The target is a stress-response A/B barrel domain-containing protein from Alcaligenaceae.

Target sequence: MFRHIVMLSFHHPLPPGDHDEIVRMCQTIQNELAGVLELRFVTNSSDRAHSYTHAFVADFVDAAAHDEYQQAPAHLPLKQKISTLARQLIVLDYEA

Starting binder: SYNMSEEFKERLTERLKKAVEELSGESGENAIFAAKNVIYDAREEGVSAEEELRRLEEARKEIAAEYGPSEKIDAMFADFAELVVEAAEEAQ

Computed backbone of the complex, before any changes:
Amino acid sequence: MFRHIVMLSFHHPLPPGDHDEIVRMCQTIQNELAGVLELRFVTNSSDRAHSYTHAFVADFVDAAAHDEYQQAPAHLPLKQKISTLARQLIVLDYEA
Amino acid sequence: SYNMSEEFKERLTERLKKAVEELSGESGENAIFAAKNVIYDAREEGVSAEEELRRLEEARKEIAAEYGPSEKIDAMFADFAELVVEAAEEAQ
Repeated sequence: MFRHIVMLSFHHPLPPGDHDEIVRMCQTIQNELAGVLELRFVTNSSDRAHSYTHAFVADFVDAAAHDEYQQAPAHLPLKQKISTLARQLIVLDYEA
Repeated sequence: SYNMSEEFKERLTERLKKAVEELSGESGENAIFAAKNVIYDAREEGVSAEEELRRLEEARKEIAAEYGPSEKIDAMFADFAELVVEAAEEAQ
């Protein structure tokens, strides 16, 4: 199993409408790509989060499934939306 | 606090979507964030269009220094610069 975690810092507080759209995009991706076991968008509840208020937490069957996700047309709308909203990303990738 | 007109935001979003579709890899991703963050910071600070354009050129040079020259990345920076110029002309 391959785990992909993306910590996000946004330009401004994430509006509820954008939050909901991101969640729907995650569900669409998970439904369309069999190699995506789970793709979640979560709020960072830590008091040590600094500016990283949210994260994607994703599990893939393997590294090849993660590579397929990165290039998938289903992923493009989410990538575009994040590029307009996020100021910075920190990525943690590992095999579990 | 961040201030950007809805019309400017829509035009910026169009350029960002195009850039995300056309650019790839570490160099493309970092260039997109560099250019976008210049504009967001400049608008939040309320700097002049001349200063905003200068910062875009600095960001372009830094990306080229790190990853080498790229016609696609240069075109993206030119698209963002064009937006800045158009917005400044419309304000006057």

All structures and outcomes here are computed rather than measured, so experiments might tell a different story.

Q: The binder's Y40, in helix 2, rests against the target's H11 and hydrogen-bonds to the backbone of its T84. Is binding predicted to survive Y to L at position 40 intact?

A: No, it weakens greatly, and the model cannot place the variant reliably on the target. Leucine has neither a flat ring to lay against histidine nor a hydroxyl, and either loss may matter. The starting design remains the running best.

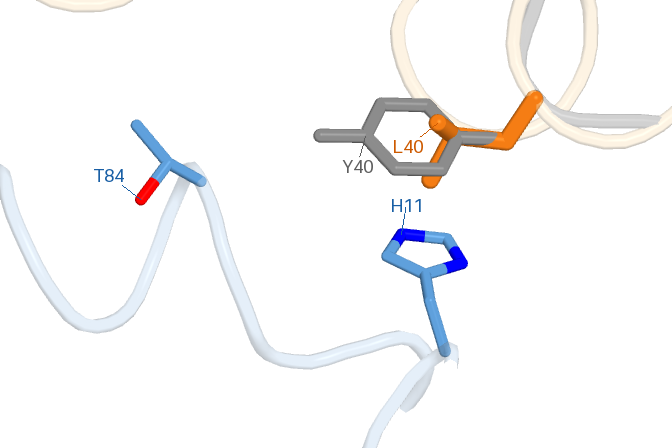
Y to L at position 40 near the target's H11 and T84, with the old side chain gray, the new one orange and target residues blue. Here and below, any dashes link polar atoms that lie close in one sampled model; some don't hold up in repeat predictions, and the text doesn't count them.

Q: The binder's V20, in helix 1, nestles against the target's K79 and Q80, while its A75, in helix 4, makes no lasting contact. Is the variant with V to D at position 20 and A to E at position 75 expected to bind less well than the running best?

A: Yes, much weaker binding is predicted, with no dependable position on the target. Aspartate may be costly to bury where valine meets the hydrocarbon parts of lysine and glutamine, though the other substitution could share the blame. Both are dropped.

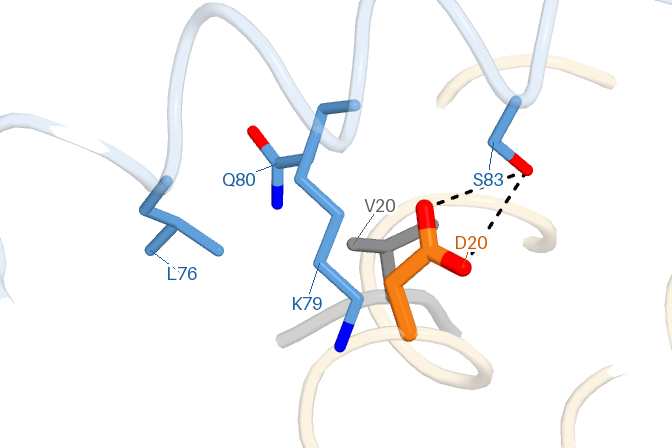
V to D at position 20, with the target's L76, K79, Q80 and S83.

Q: The binder's E71, in helix 4, has no regular contact with the target. Were the binder to carry E to P at position 71, how would it fare?

A: Likely better than the running best. The proline makes no steady contact either, so the interface does not explain the gain, although proline early in a helix can stiffen a fold. This variant becomes the running best.

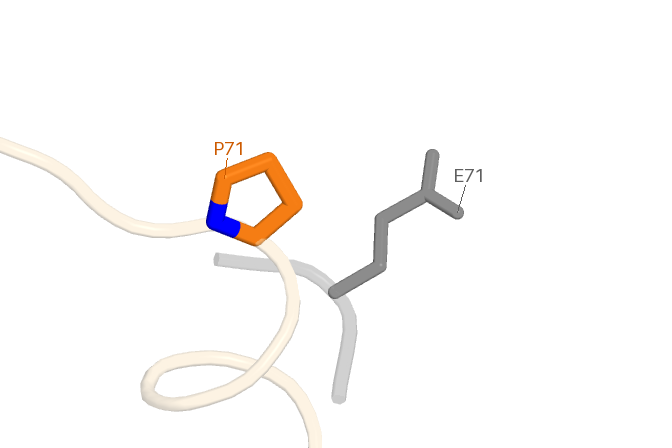
E to P at position 71, with no target residue close enough to draw.

Q: Neither the binder's R43, in helix 2, nor its E82, in helix 4, consistently touches the target. With R to Q at position 43 and E to Q at position 82, is the binder predicted to become less sticky?

A: Yes, far less sticky, and its placement becomes uncertain. No lost contact accounts for this. The charges might support the binder's own fold, but their roles cannot be separated here, and both are retained.

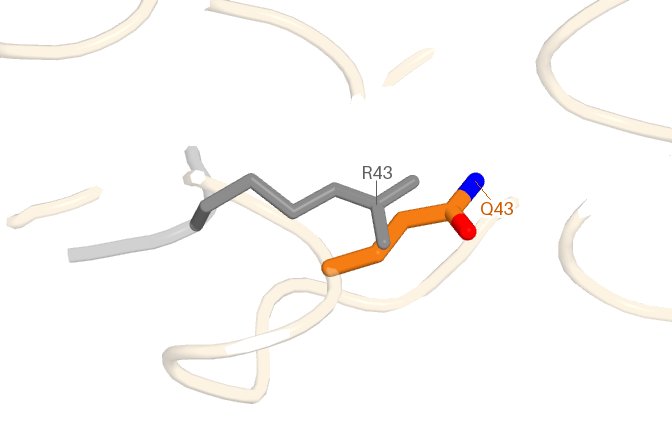
R to Q at position 43, with no target residue within drawing range.

Q: In the binder's helix 2, F33 lies across the target's A86, R87 and L89, and Y40 meets the target's H11 and T84 backbone. Is F to I at position 33 with Y to F at position 40 predicted to be affinity-enhancing, affinity-reducing or affinity-neutral?

A: Strongly affinity-reducing in the model, which finds no convincing complex. Branched isoleucine may cover the target's strand less well than a broad ring, while phenylalanine lacks tyrosine's hydroxyl. Either could be responsible, and neither is kept.

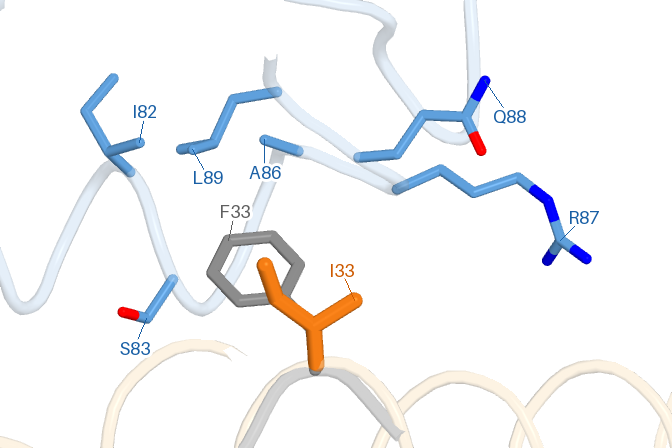
F to I at position 33, with the target's I82, S83 and A86 through L89.

Q: The binder's V20 sits against the target's K79 and Q80. Is binding expected to survive V to K at position 20 intact?

A: No, it weakens sharply, and the variant has no well-defined position on the target. Lysine would bring a long, positive side chain beside the target's own K79. Since the aspartate-bearing variant also fares badly, the site probably favors a compact nonpolar residue over either charge. Valine stays.

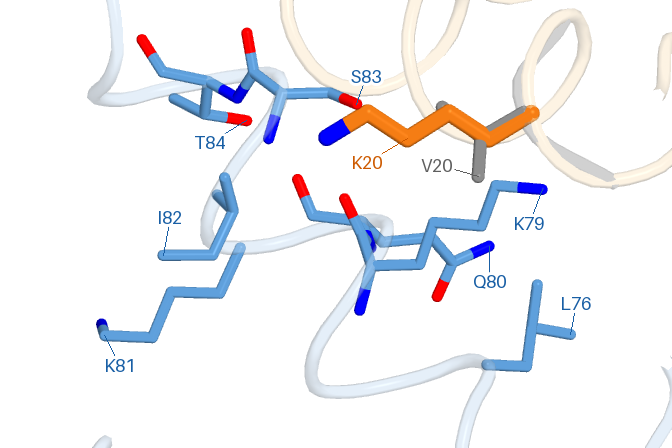
V to K at position 20, with the target's L76 and K79 through T84.

Q: The binder's Y2 touches the target's H12, while its L23 has no persistent contact; both lie in loops. Is the variant with Y to H at position 2 and L to W at position 23 expected to bind less well than the running best?

A: Yes, far weaker binding is predicted, and no trustworthy arrangement emerges. Histidine may make a poorer partner for the target's loop, or bulky tryptophan may crowd its surroundings. The pair is discarded without revealing which matters.

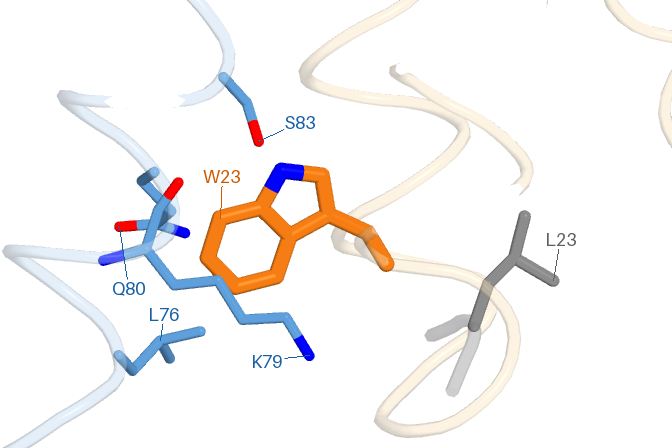
L to W at position 23, with the target's L76, K79, Q80 and S83.

Q: The binder's K17, in helix 1, leans on the target's Q80 and forms a backbone hydrogen bond with it. Were the binder to carry K to P at position 17, how would it fare?

A: Likely much worse than the running best. Proline preserves both interactions, but the binder's Y40 loses its hydrogen bond to the target's T84 backbone. Proline can bend a helix, so it may shift the fit in this setting. The variant is set aside.

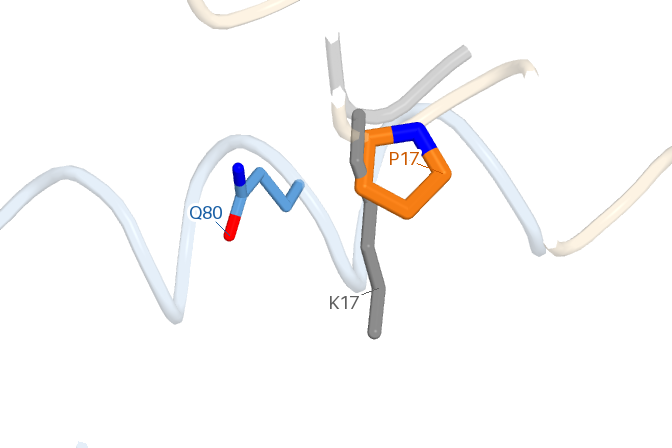
K to P at position 17, with the target's Q80.

Q: The binder's S27, in helix 2, forms no steady contact with the target. With S to G at position 27, does the modelled binder become less sticky?

A: Yes, much less sticky. Glycine makes no lasting contact either, so the contacts offer no explanation. Added flexibility might unsettle this particular design, and serine is retained.

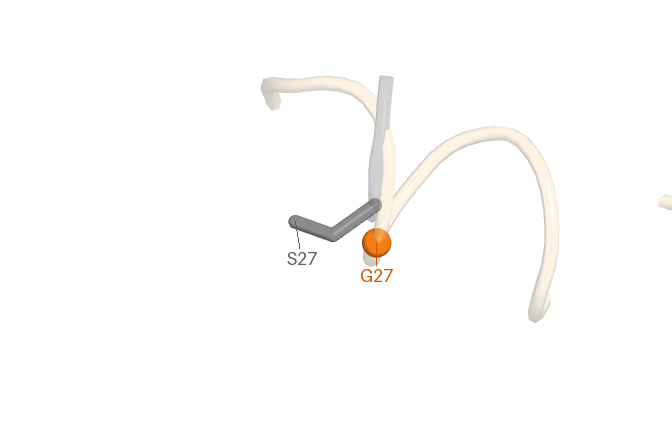
S to G at position 27, with no target residue near enough to show.

Q: The binder's K17 touches and hydrogen-bonds to the target's Q80, and its E29, in helix 2, lies against the target's K79 in a salt bridge. How does the prediction categorise K to P at position 17 with E to M at position 29?

A: As affinity-enhancing in the model, so this becomes the running best. P17 keeps its interactions with Q80 and also reaches the target's T84. M29 gives up the salt bridge but stays against K79, perhaps suiting that lysine's hydrocarbon stem. The binder's K36 loses its packing against the target's S83, and Y40 again loses its bond to T84, so that bond is evidently dispensable.

Because proline alone does badly, methionine makes the difference in its presence. Whether methionine would help without proline is untested.

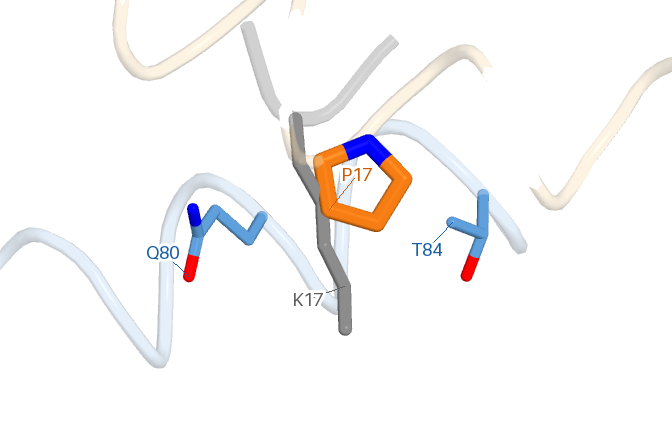
K to P at position 17, with the target's Q80 and T84.

Q: In the binder's helix 1, L16 contacts the target's T84, and E21 only grazes its L76 and Q80. Is binding predicted to survive L to F at position 16 and E to R at position 21 intact?

A: No, it weakens considerably. F16 meets the target's S83 instead of T84, R21 remains marginal, and the binder's Y2 loses touch with the target's H12. The larger ring may displace the helix, though the charge reversal could also contribute. Neither is carried forward.

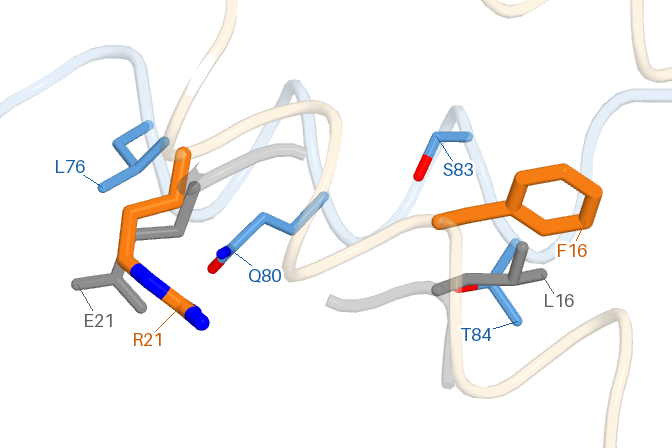
L to F at position 16 and E to R at position 21, with the target's L76, Q80, S83 and T84.

Q: The binder's E22, in helix 1, has no sustained contact with the target. Is the variant with E to Y at position 22 expected to bind less well than the running best?

A: No; better binding is predicted. Tyrosine makes no steady contact itself, but the binder's T13 now meets the target's T84, and its L16 gains the target's S83. The substitution may indirectly seat helix 1 more snugly. This variant is the new running best.

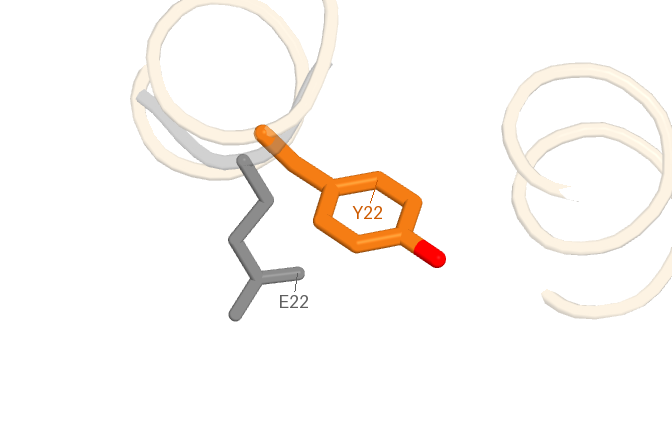
E to Y at position 22, with no target residue close enough to draw.

Q: The binder's E44, in helix 2, and E58, in helix 3, both lack regular target contacts. Were it to carry E to K at position 44 and E to A at position 58, how would it fare?

A: Likely on par with the running best, which stays in place. Neither new residue engages the target. The binder's Y2 gains contact and a hydrogen bond with the target's H11, while its T13 loses the target's T84, and these shifts may offset each other.

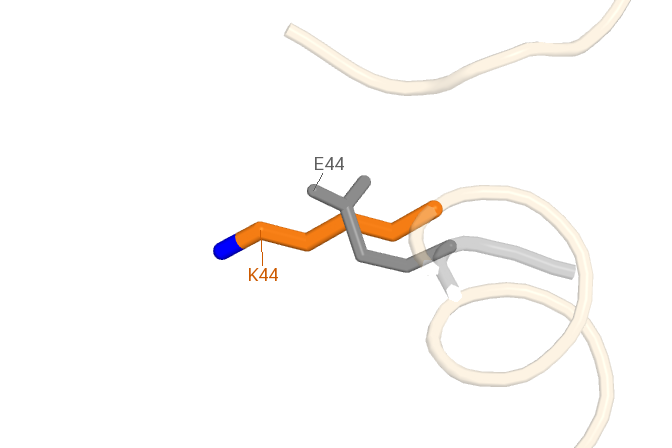
E to K at position 44, with no target residue within drawing range.

Q: The binder's S27 still has no steady target contact. With S to G at position 27 in the current running best, is the binder predicted to become less sticky?

A: No, about equally sticky, and the substitution is not adopted. Glycine makes no lasting contact, although the binder's E21 now settles against the target's L76. The substitution that hurt an earlier design is tolerated here, suggesting that its effect depends on the rest of the binder.

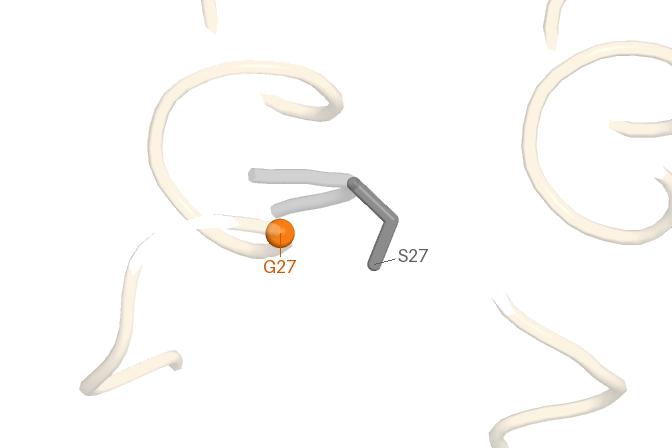
S to G at position 27, with no target residue near enough to show.

Q: The binder's E58 does not steadily touch the target. Is E to A at position 58, by itself, predicted to be affinity-enhancing, affinity-reducing or affinity-neutral?

A: Affinity-neutral in the model. Alanine suits a helix and makes no steady target contact either, so this charge seems to contribute little. The running best is unchanged.

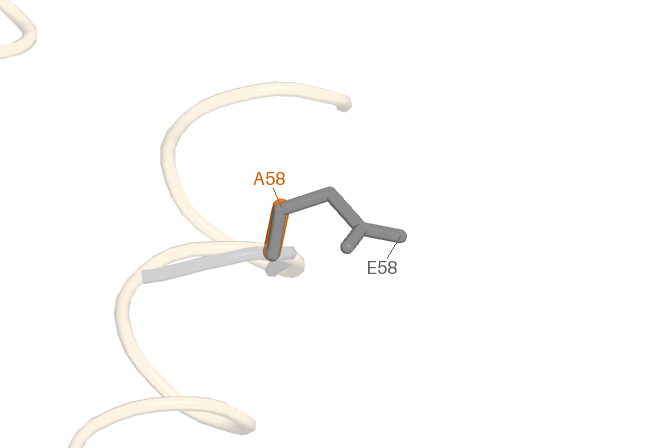
E to A at position 58, with no target residue close enough to draw.

Q: The binder's L16 now rests against the target's S83 and T84. Is binding expected to survive L to R at position 16 intact?

A: No, it weakens severely, and the model no longer settles on a complex. Arginine probably puts too much length and charge against these small residues. Together with the phenylalanine-bearing variant, this suggests a snug site suited to leucine, which stays.

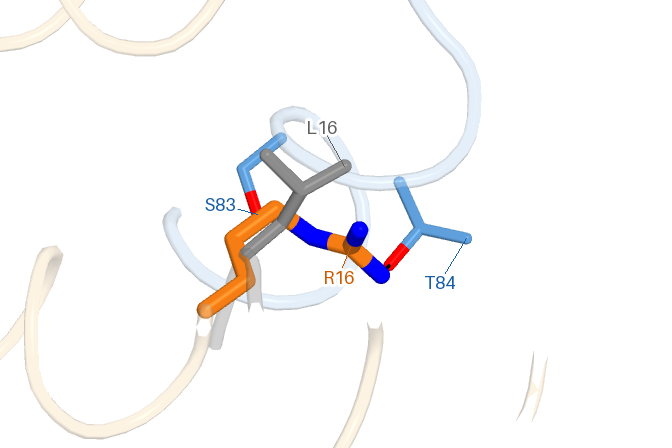
L to R at position 16, with the target's S83 and T84.

The best design overall carries E to P at position 71, K to P at position 17, E to M at position 29 and E to Y at position 22. It is predicted to bind far better than the starting design, with a confidently modelled interface.

Final binder: SYNMSEEFKERLTERLPKAVEYLSGESGMNAIFAAKNVIYDAREEGVSAEEELRRLEEARKEIAAEYGPSPKIDAMFADFAELVVEAAEEAQ

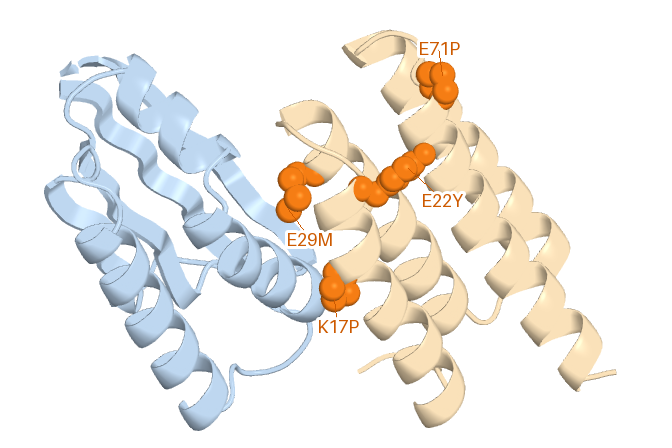
The whole final complex, with the target pale blue, the binder pale orange and side chains that differ from the start as orange spheres.

The predictions favor a largely nonpolar face on the binder's helix 1, where T13, L16, P17 and V20 cover the target's helical K79, Q80, S83 and T84. Leucine suits position 16 and valine position 20. Proline at 17 is favored only in designs that also have methionine at 29.

On helix 2, the favored design has aromatic residues: F33 over the target's S83, A86, R87 and L89, and Y40 against its H11. Polar anchors accompany them, though none was varied. The binder's K36 hydrogen-bonds to the target's H11 and the backbone of S83 and A86, its N37 bonds to the backbone of the target's R87, and its D41 forms a salt bridge with that arginine. From helix 1, K9 adds a hydrogen bond to the target's H12.

The predictions argue against charge at binder positions 16 and 20, against leucine at 40 and, less certainly, against extra bulk at 16 or losing the ring at 33. Positions without target contacts also deserve care: P71 and Y22 improve predicted binding, whereas neutralising R43 and E82 together greatly weakens it.